The target is a glyoxalase-like domain-containing protein, and the starting design is a 76-residue minibinder. Nothing here is measured: all structures and effects on binding are computed predictions.

Target sequence: MAYEFQVVLDAADPHGLADWWAETLGWQVEPSDEDFIRRMVAEGHASEADTTVHNGTLVWREGQAIRHPDGLERAPRVLFQLVPEAKTVKNRMHLDVRTGGGDVAEVVAALTARGAKFLHEGRQGPHTWTTMTDPEGNEFCVS

Starting design: SEEERRDAISRARSLAYLLYVPNGDIDPDAEVSAEVLDIIREVIGGKTYYRVHVRLTIRENGEERVYEPWYLIQAR

Predicted complex (target, then binder):
């Protein structure tokens, strides 16, 4: 039996970073169950300080998840979790975004316009990739 | 401090909901609770942390699922 996993990314702005990555990957921001959130607060299982409003929707302050449009069996969800510290050192894990034969230069330009930063290109034989950072400085590759 | 402890408890419960109660994956009428079983203050690398032990109970369609995760929460 193989274990499953979920990906968690630490973020200073988990809702903003979740929006950015969902758009980048063509994934969905998980819809908020506002009634569930209100019920947990009303029943004393959460406090109002655990909540906030993002784009007019009541959400959990501590994080936001995104998922593949074809569901959790297609890919594990990615959870962005609120942390107080800014990133100061290189990440030891990174996402490897696959365009599926798309125009990588066009993708890199679009992501740069949305706040990603170019770091460098790499090549191994006929294969190339571009290393970038997301708006919070997390390294990732596009190929 | 007492304020730090309350903050760590609140954050641990929110994480339990985010990790185990994804939106749309359970019955909207399911009974859900997150009880704090233990909280231990630690200093690691000069920073204060709380290890928070949470019991998450989900009762859905006559079945009960219980998870008892630990979360490491950095004081802020």
């Amino acid at each position: 039996m193989a274990y499953e996993f979920q990906v968690v990314l630490d973020a200073a702005d988990p809702h903003g970073l979740a929006d950015w990555w969902a758009e980048t990957l063509g994934w969905q921001v998980e819809p908020s169950d506002e009634d569930f959130i209100r019920r947990m607060v009303a029943e004393g299982h959460a406090s109002e300080a655990d909540t906030t409003v993002h784009n007019g929707t009541l959400v959990w302050r501590e994080g936001q998840a995104i998922r593949h449009p074809d569901g959790l069996e297609r890919a594990p969800r990615v959870l962005f979790q609120l942390v107080p510290e800014a990133k100061t050192v290189k990440n030891r894990m990174h996402l490897d975004v696959r365009t599926g034969g798309g125009d990588v230069a066009e993708v890199v330009a679009a992501l740069t316009a949305r706040g990603a930063k170019f770091l460098h290109e790499g090549r191994q034989g006929p294969h190339t990739w571009t290393t970038m950072t997301d708006p919070e400085g997390n390294e990732f590759c596009v190929s | 401090s007492e304020e730090e402890r309350r903050d760590a408890i609140s954050r641990a419960r929110s994480l339990a909901y985010l990790l185990y109660v994804p939106n749309g994956d359970i019955d909207p009428d399911a009974e859900v609770s997150a009880e704090v079983l233990d909280i231990i203050r630690e200093v690691i690398g000069g920073k204060t942390y709380y290890r928070v032990h949470v019991r998450l109970t989900i009762r859905e369609n006559g079945e009960e699922r219980v998870y008892e995760p630990w979360y490491l929460i950095q004081a802020r």

The binder's first helix supplies most of the interface. Its Y17 sits among target F36, M40, H45 and W60, its L18 lies against target W60, E62, G63 and L79, and its R11 forms a salt bridge with target E62. In the following loop, binder N23 meets target P31 and S32, and binder D25 pairs with target R67.

## Mutant 1: Q74→D, R76→E

Binder Q74, in the fourth strand, grazes target P84 and E85. The binder's terminal R76 pairs with target E62 but lies near the like-charged R61. Should both changes be adopted, the target is predicted to be held about equally tightly.

Both new side chains contact target P84. A salt bridge and a repulsion disappear together, while D74 approaches the like-charged target E85, so gains and losses may cancel. The starting sequence remains the working design.

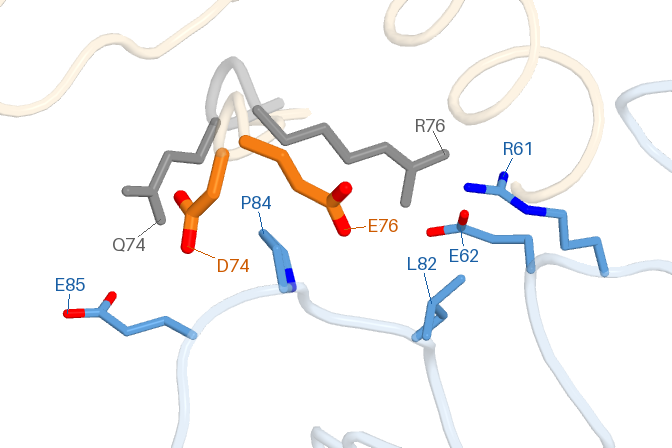
Q74→D and R76→E near target R61, E62, P84 and E85, with old side chains gray, new ones orange and target residues blue. Here and below, any dashes link polar atoms that lie close in one sampled model; some don't hold up in repeat predictions, and the text doesn't count them.

## Mutant 2: L15→V, N23→S

Binder L15, in the first helix, rests against target Q81, while loop residue N23 touches target S32 and hydrogen-bonds to the backbone of P31. With both changes installed, the design is expected to prove a roughly equivalent binder.

The shorter V15 scarcely reaches target Q81, but S23 hydrogen-bonds to the target backbone at P31 and D33, which may compensate. Neither change is kept.

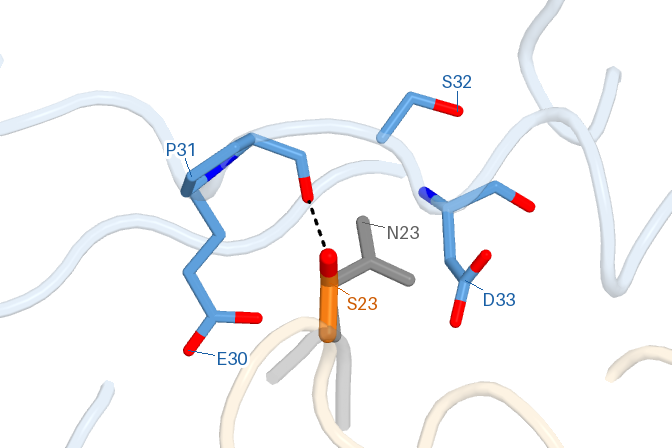
N23→S beside target E30, P31, S32 and D33.

## Mutant 3: D29→E, K47→R

Binder D29, in a loop, only brushes target R39, as K47 in the second strand does target E85. According to the structural model, these changes leave binding essentially unaffected.

E29 finds no lasting partner, and R47 stays at the fringe of target E85. Charge-preserving swaps at the rim probably have little to alter. The working design stays as it is.

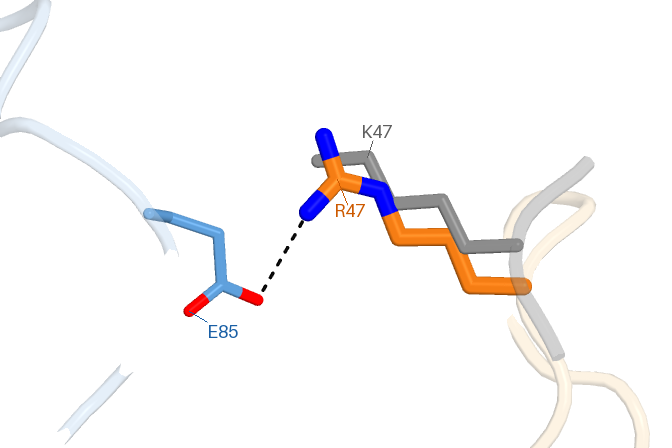
K47→R beside target E85.

## Mutant 4: D7→Q, L18→Y

Both positions lie in the binder's first helix. D7 skims target R61, while L18 nestles among target W60, E62, G63 and L79, its backbone hydrogen-bonded to R77. Should these changes be adopted, the target is predicted to be held far more weakly.

The mutant cannot be placed reliably on the target, so its contacts are unknown. Tyrosine may be too bulky for the leucine's site, although the two changes are not separated. Both are dropped.

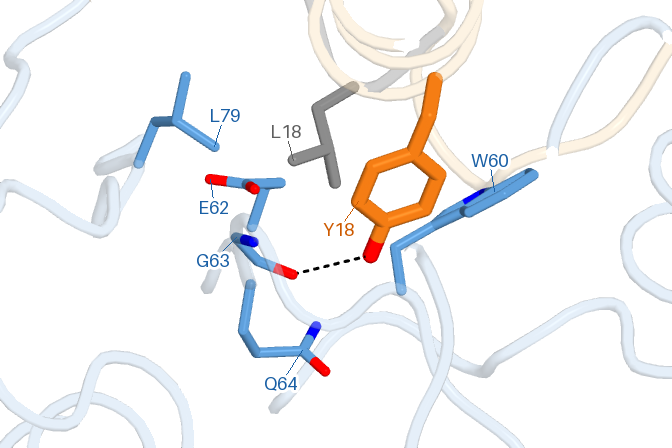
L18→Y among target W60, E62, G63, Q64 and L79.

## Mutant 5: R11→K, Y17→F

In the same helix, binder R11 makes its salt bridge with target E62. Binder Y17 contacts target F36, M40, H45 and W60 and hydrogen-bonds to the H45 backbone. With both changes installed, the design is expected to prove a superior binder.

F17 keeps the ring's neighbors without the hydrogen bond, and K11 touches target E62 without the salt bridge. Binder S14 shifts from target E62 to W60. The largely nonpolar pocket may prefer a ring with no hydroxyl to bury, but neither change is tested alone. This becomes the working design.

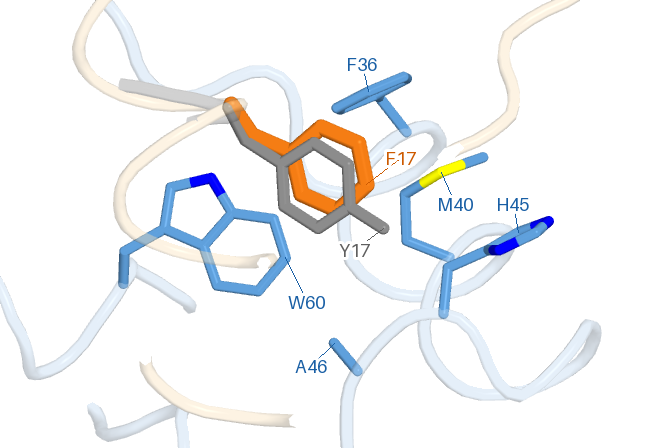
Y17→F among target F36, M40, H45 and W60.

## Mutant 6: S14→D, N23→Y

Binder S14 now lies against target W60, and binder N23 still hydrogen-bonds to target P31 beside S32. According to the structural model, this pair of changes greatly decreases binding.

No dependable bound arrangement emerges. A carboxylate near the target's acidic D50 and E62 could be repelled, or tyrosine could crowd the target loop. Neither change is carried forward.

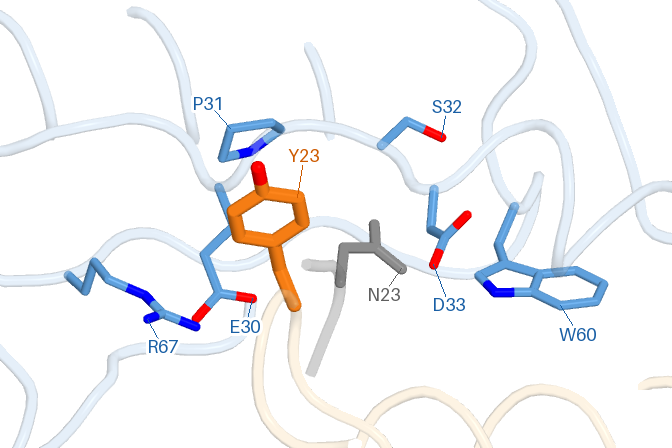
N23→Y near target P31, S32, D33, W60 and R67.

## Mutant 7: S14→V

Binder S14 offers target W60 a small polar side chain from the first helix. Should valine be adopted here, the target is predicted to be held more tightly.

V14 retains target W60 and also reaches D50 and E62. Its branched nonpolar side chain probably fills space that serine leaves open, without bringing charge near the acids. The gain belongs to this single change, which joins the working design.

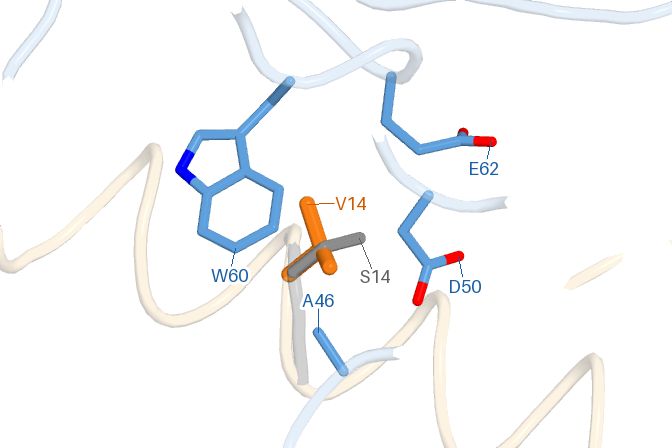
S14→V among target A46, D50, W60 and E62.

## Mutant 8: R13→K

Binder R13, next door in the helix, leans on target H45. With lysine installed, the design is expected to prove a better binder.

K13 also contacts target H45. Elsewhere, the backbone of binder A34 gains a hydrogen bond to that histidine, while binder V32 loses target M40. The slimmer side chain may let the binder's first strand settle against the histidine. The working design takes K13.

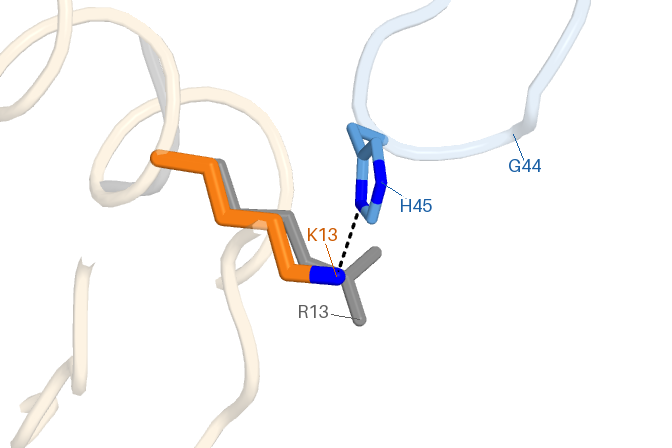
R13→K beside target G44 and H45.

## Mutant 9: N23→P, G24→L

In the binder loop, N23 touches target P31, S32 and D33 and hydrogen-bonds to the P31 backbone, whereas G24 has no consistent partner. According to the structural model, these changes increase binding.

P23 gives up the hydrogen bond but stays against target D33, and L24 reaches target P31 and R67. Proline may stiffen the loop while leucine adds buried surface, though their shares cannot be told apart. Both enter the working design.

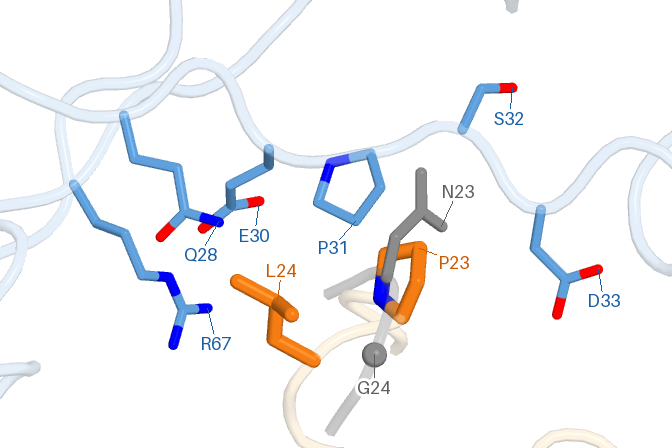
N23→P and G24→L near target P31, S32, D33 and R67.

## Mutant 10: A34→L, Q74→V

Binder A34, in the first strand, hydrogen-bonds through its backbone to target H45, and binder Q74 now rests on target P84. Should both changes be adopted, the target is predicted to be held much more weakly.

L34 loses the hydrogen bond and only grazes target H45, while V74 makes no stable contact. Loosening two separate parts of the interface plausibly explains the drop. The working design is unchanged.

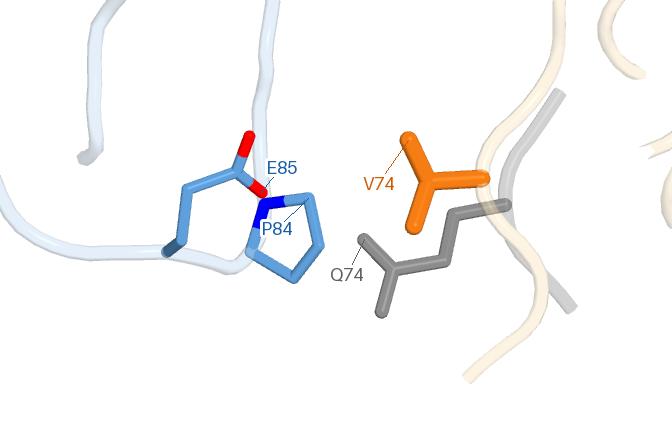
Q74→V near target P84 and E85.

## Mutant 11: K11→S, L18→Y

Binder K11 lies along target E62, and binder L18 occupies the site formed by target W60, E62, G63 and L79. With these changes installed, the design is expected to prove a far inferior binder.

S11 hydrogen-bonds to target E62. Y18 leaves target W60 and E62, reaching Q64 and hydrogen-bonding to the backbone of F80. The new polar contacts apparently cannot replace the leucine's fit. Both mutants carrying Y18 fare very poorly, which casts suspicion on it without isolating it. Neither change is kept.

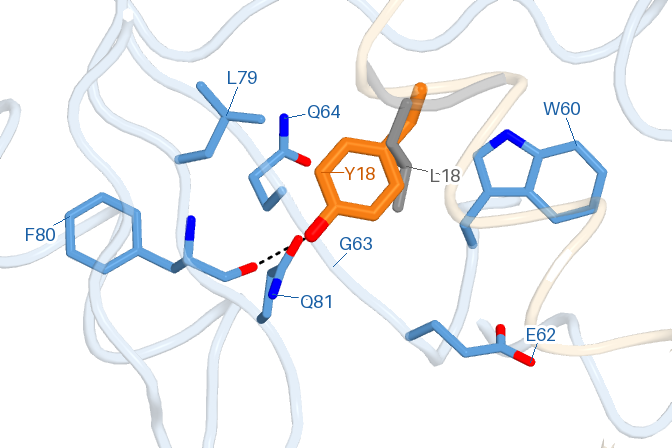
L18→Y among target W60, E62, G63, Q64, L79 and F80.

## Mutant 12: L18→W

Here binder L18, seated against target W60, E62, G63 and L79, changes alone. According to the structural model, tryptophan decreases binding.

W18 spreads onto target Q64, F80 and Q81 but loses E62. Binder P22 and Q74 also part from target R77 and P84, respectively. The large ring seems to nudge the binder out of position, so touching more of the target locally need not help. L18 stays.

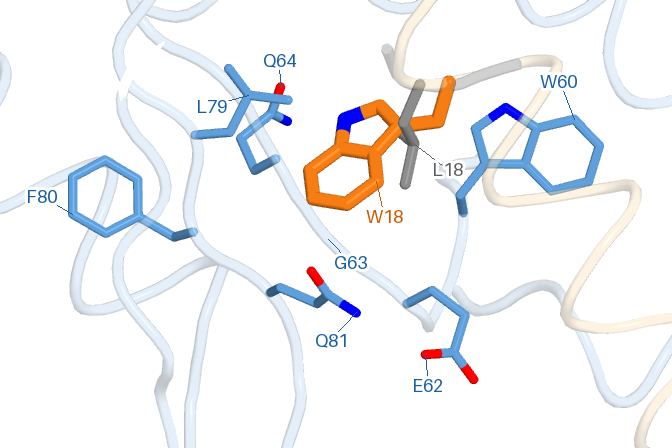
L18→W among target W60, E62, Q64, L79, F80 and Q81.

## Mutant 13: A34→L

Binder A34, with its backbone hydrogen bond to target H45, now changes while binder Q74 is retained. Should leucine be adopted, the target is predicted to be held more weakly.

The hydrogen bond again disappears, perhaps because the larger side chain displaces the strand. The loss is milder than in mutant 10, suggesting that Q74→V adds a cost there. The contacts do not explain that difference, since Q74 loses target P84 here too. The change is discarded.

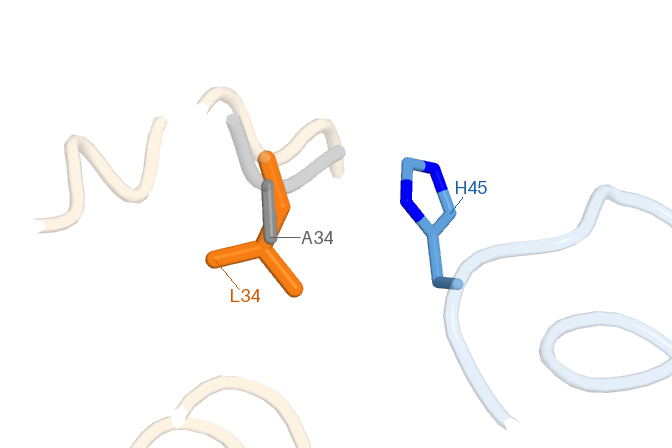
A34→L beside target H45.

## Mutant 14: A34→E

The same binder alanine, bonded through its backbone to target H45, gives way to a charged side chain. With glutamate installed, the design is expected to prove an inferior binder.

E34 also loses the hydrogen bond, and binder P22 and P23 slip from target R77 and D33, respectively. Since nonpolar and acidic replacements behave alike, size is a likelier cause than charge. The working design keeps A34.

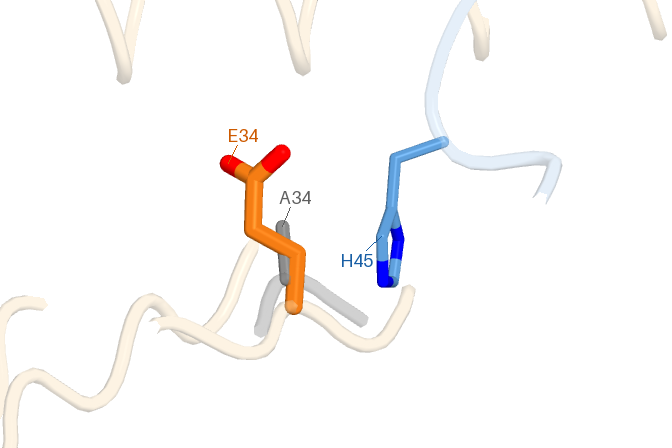
A34→E beside target H45.

## Mutant 15: F17→E

Binder F17 projects from the first helix into the pocket of target F36, M40, H45 and W60. According to the structural model, glutamate here sharply decreases binding.

E17 retains only target M40, and binder L18 loses target L79. A carboxylate is costly to strip of water and cannot match a ring's broad face, which probably accounts for the result. F17 is retained.

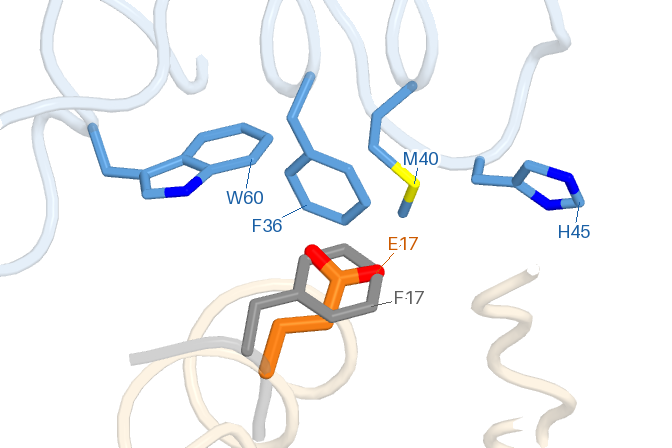
F17→E among target F36, M40, H45 and W60.

## Mutant 16: K11→Q, L18→I

Binder K11 touches target E62, while binder L18 contacts target W60, E62, G63 and L79. Should both changes be adopted, the target is predicted to be held about as tightly as before.

Q11 and I18 reproduce those contacts, and the backbone hydrogen bond from position 18 to target R77 survives. That site seems to accept an aliphatic side chain of leucine's size, and a positive charge at binder position 11 appears dispensable. The working design is left unchanged.

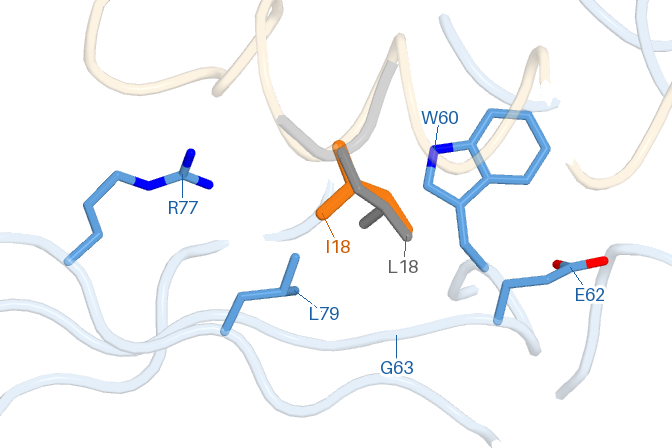
L18→I among target W60, E62, G63, R77 and L79.

## Mutant 17: K11→R, L19→N

Binder K11 meets target E62 without a salt bridge, and L19, late in the same helix, rests against target L79. With both changes installed, the design is expected to prove a superior binder.

R11 restores the salt bridge, and N19 hydrogen-bonds to target Q6. Binder P23 gains target P31, although binder positions 18 and 19 both lose target L79. The new polar pairings may outweigh the lost packing, but neither change can be credited alone. Both are kept.

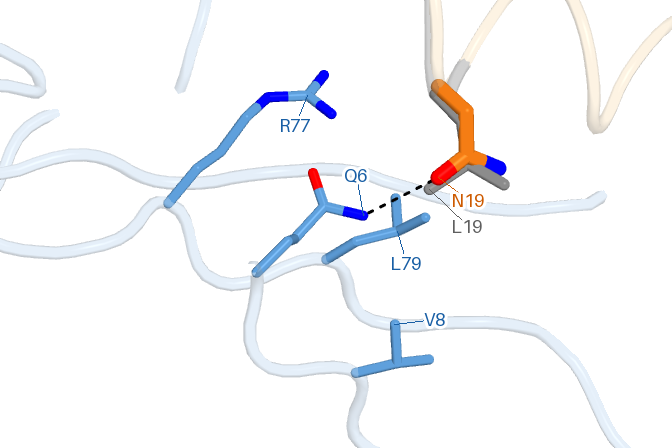
L19→N near target Q6, V8, R77 and L79.

## The resulting design

Mutant 17 is the best of the series, with a confidently modelled interface and far better predicted binding than the start. It carries R13→K, S14→V, Y17→F, L19→N, N23→P and G24→L, with position 11 back at arginine.

Final design: SEEERRDAISRAKVLAFLNYVPPLDIDPDAEVSAEVLDIIREVIGGKTYYRVHVRLTIRENGEERVYEPWYLIQAR

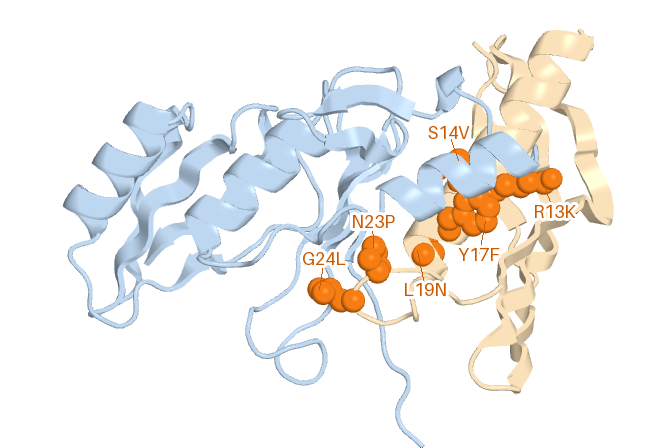
The whole final complex, with the target pale blue, the binder pale orange and side chains that differ from the start as orange spheres.

The predictions favor a binder helix that presents closely fitted nonpolar side chains around target W60. That means phenylalanine at binder position 17 for the pocket lined by target F36, M40 and H45, valine at 14, and leucine or probably isoleucine at 18. Near target H45, they favor binder K13 and a small A34, whose backbone can hydrogen-bond to the histidine.

On the evidence of paired changes, they also favor binder P23 and L24 against target P31, D33 and R67, along with binder R11 and N19 as polar partners for target E62 and Q6. The changes tried at binder positions 15, 29, 47 and 76 appear tolerated.

The predictions disfavor glutamate at binder position 17, large aromatic rings at 18 and longer side chains at 34, even where these add contacts locally. Valine at 74 and the combination of D14 with Y23 are also best avoided.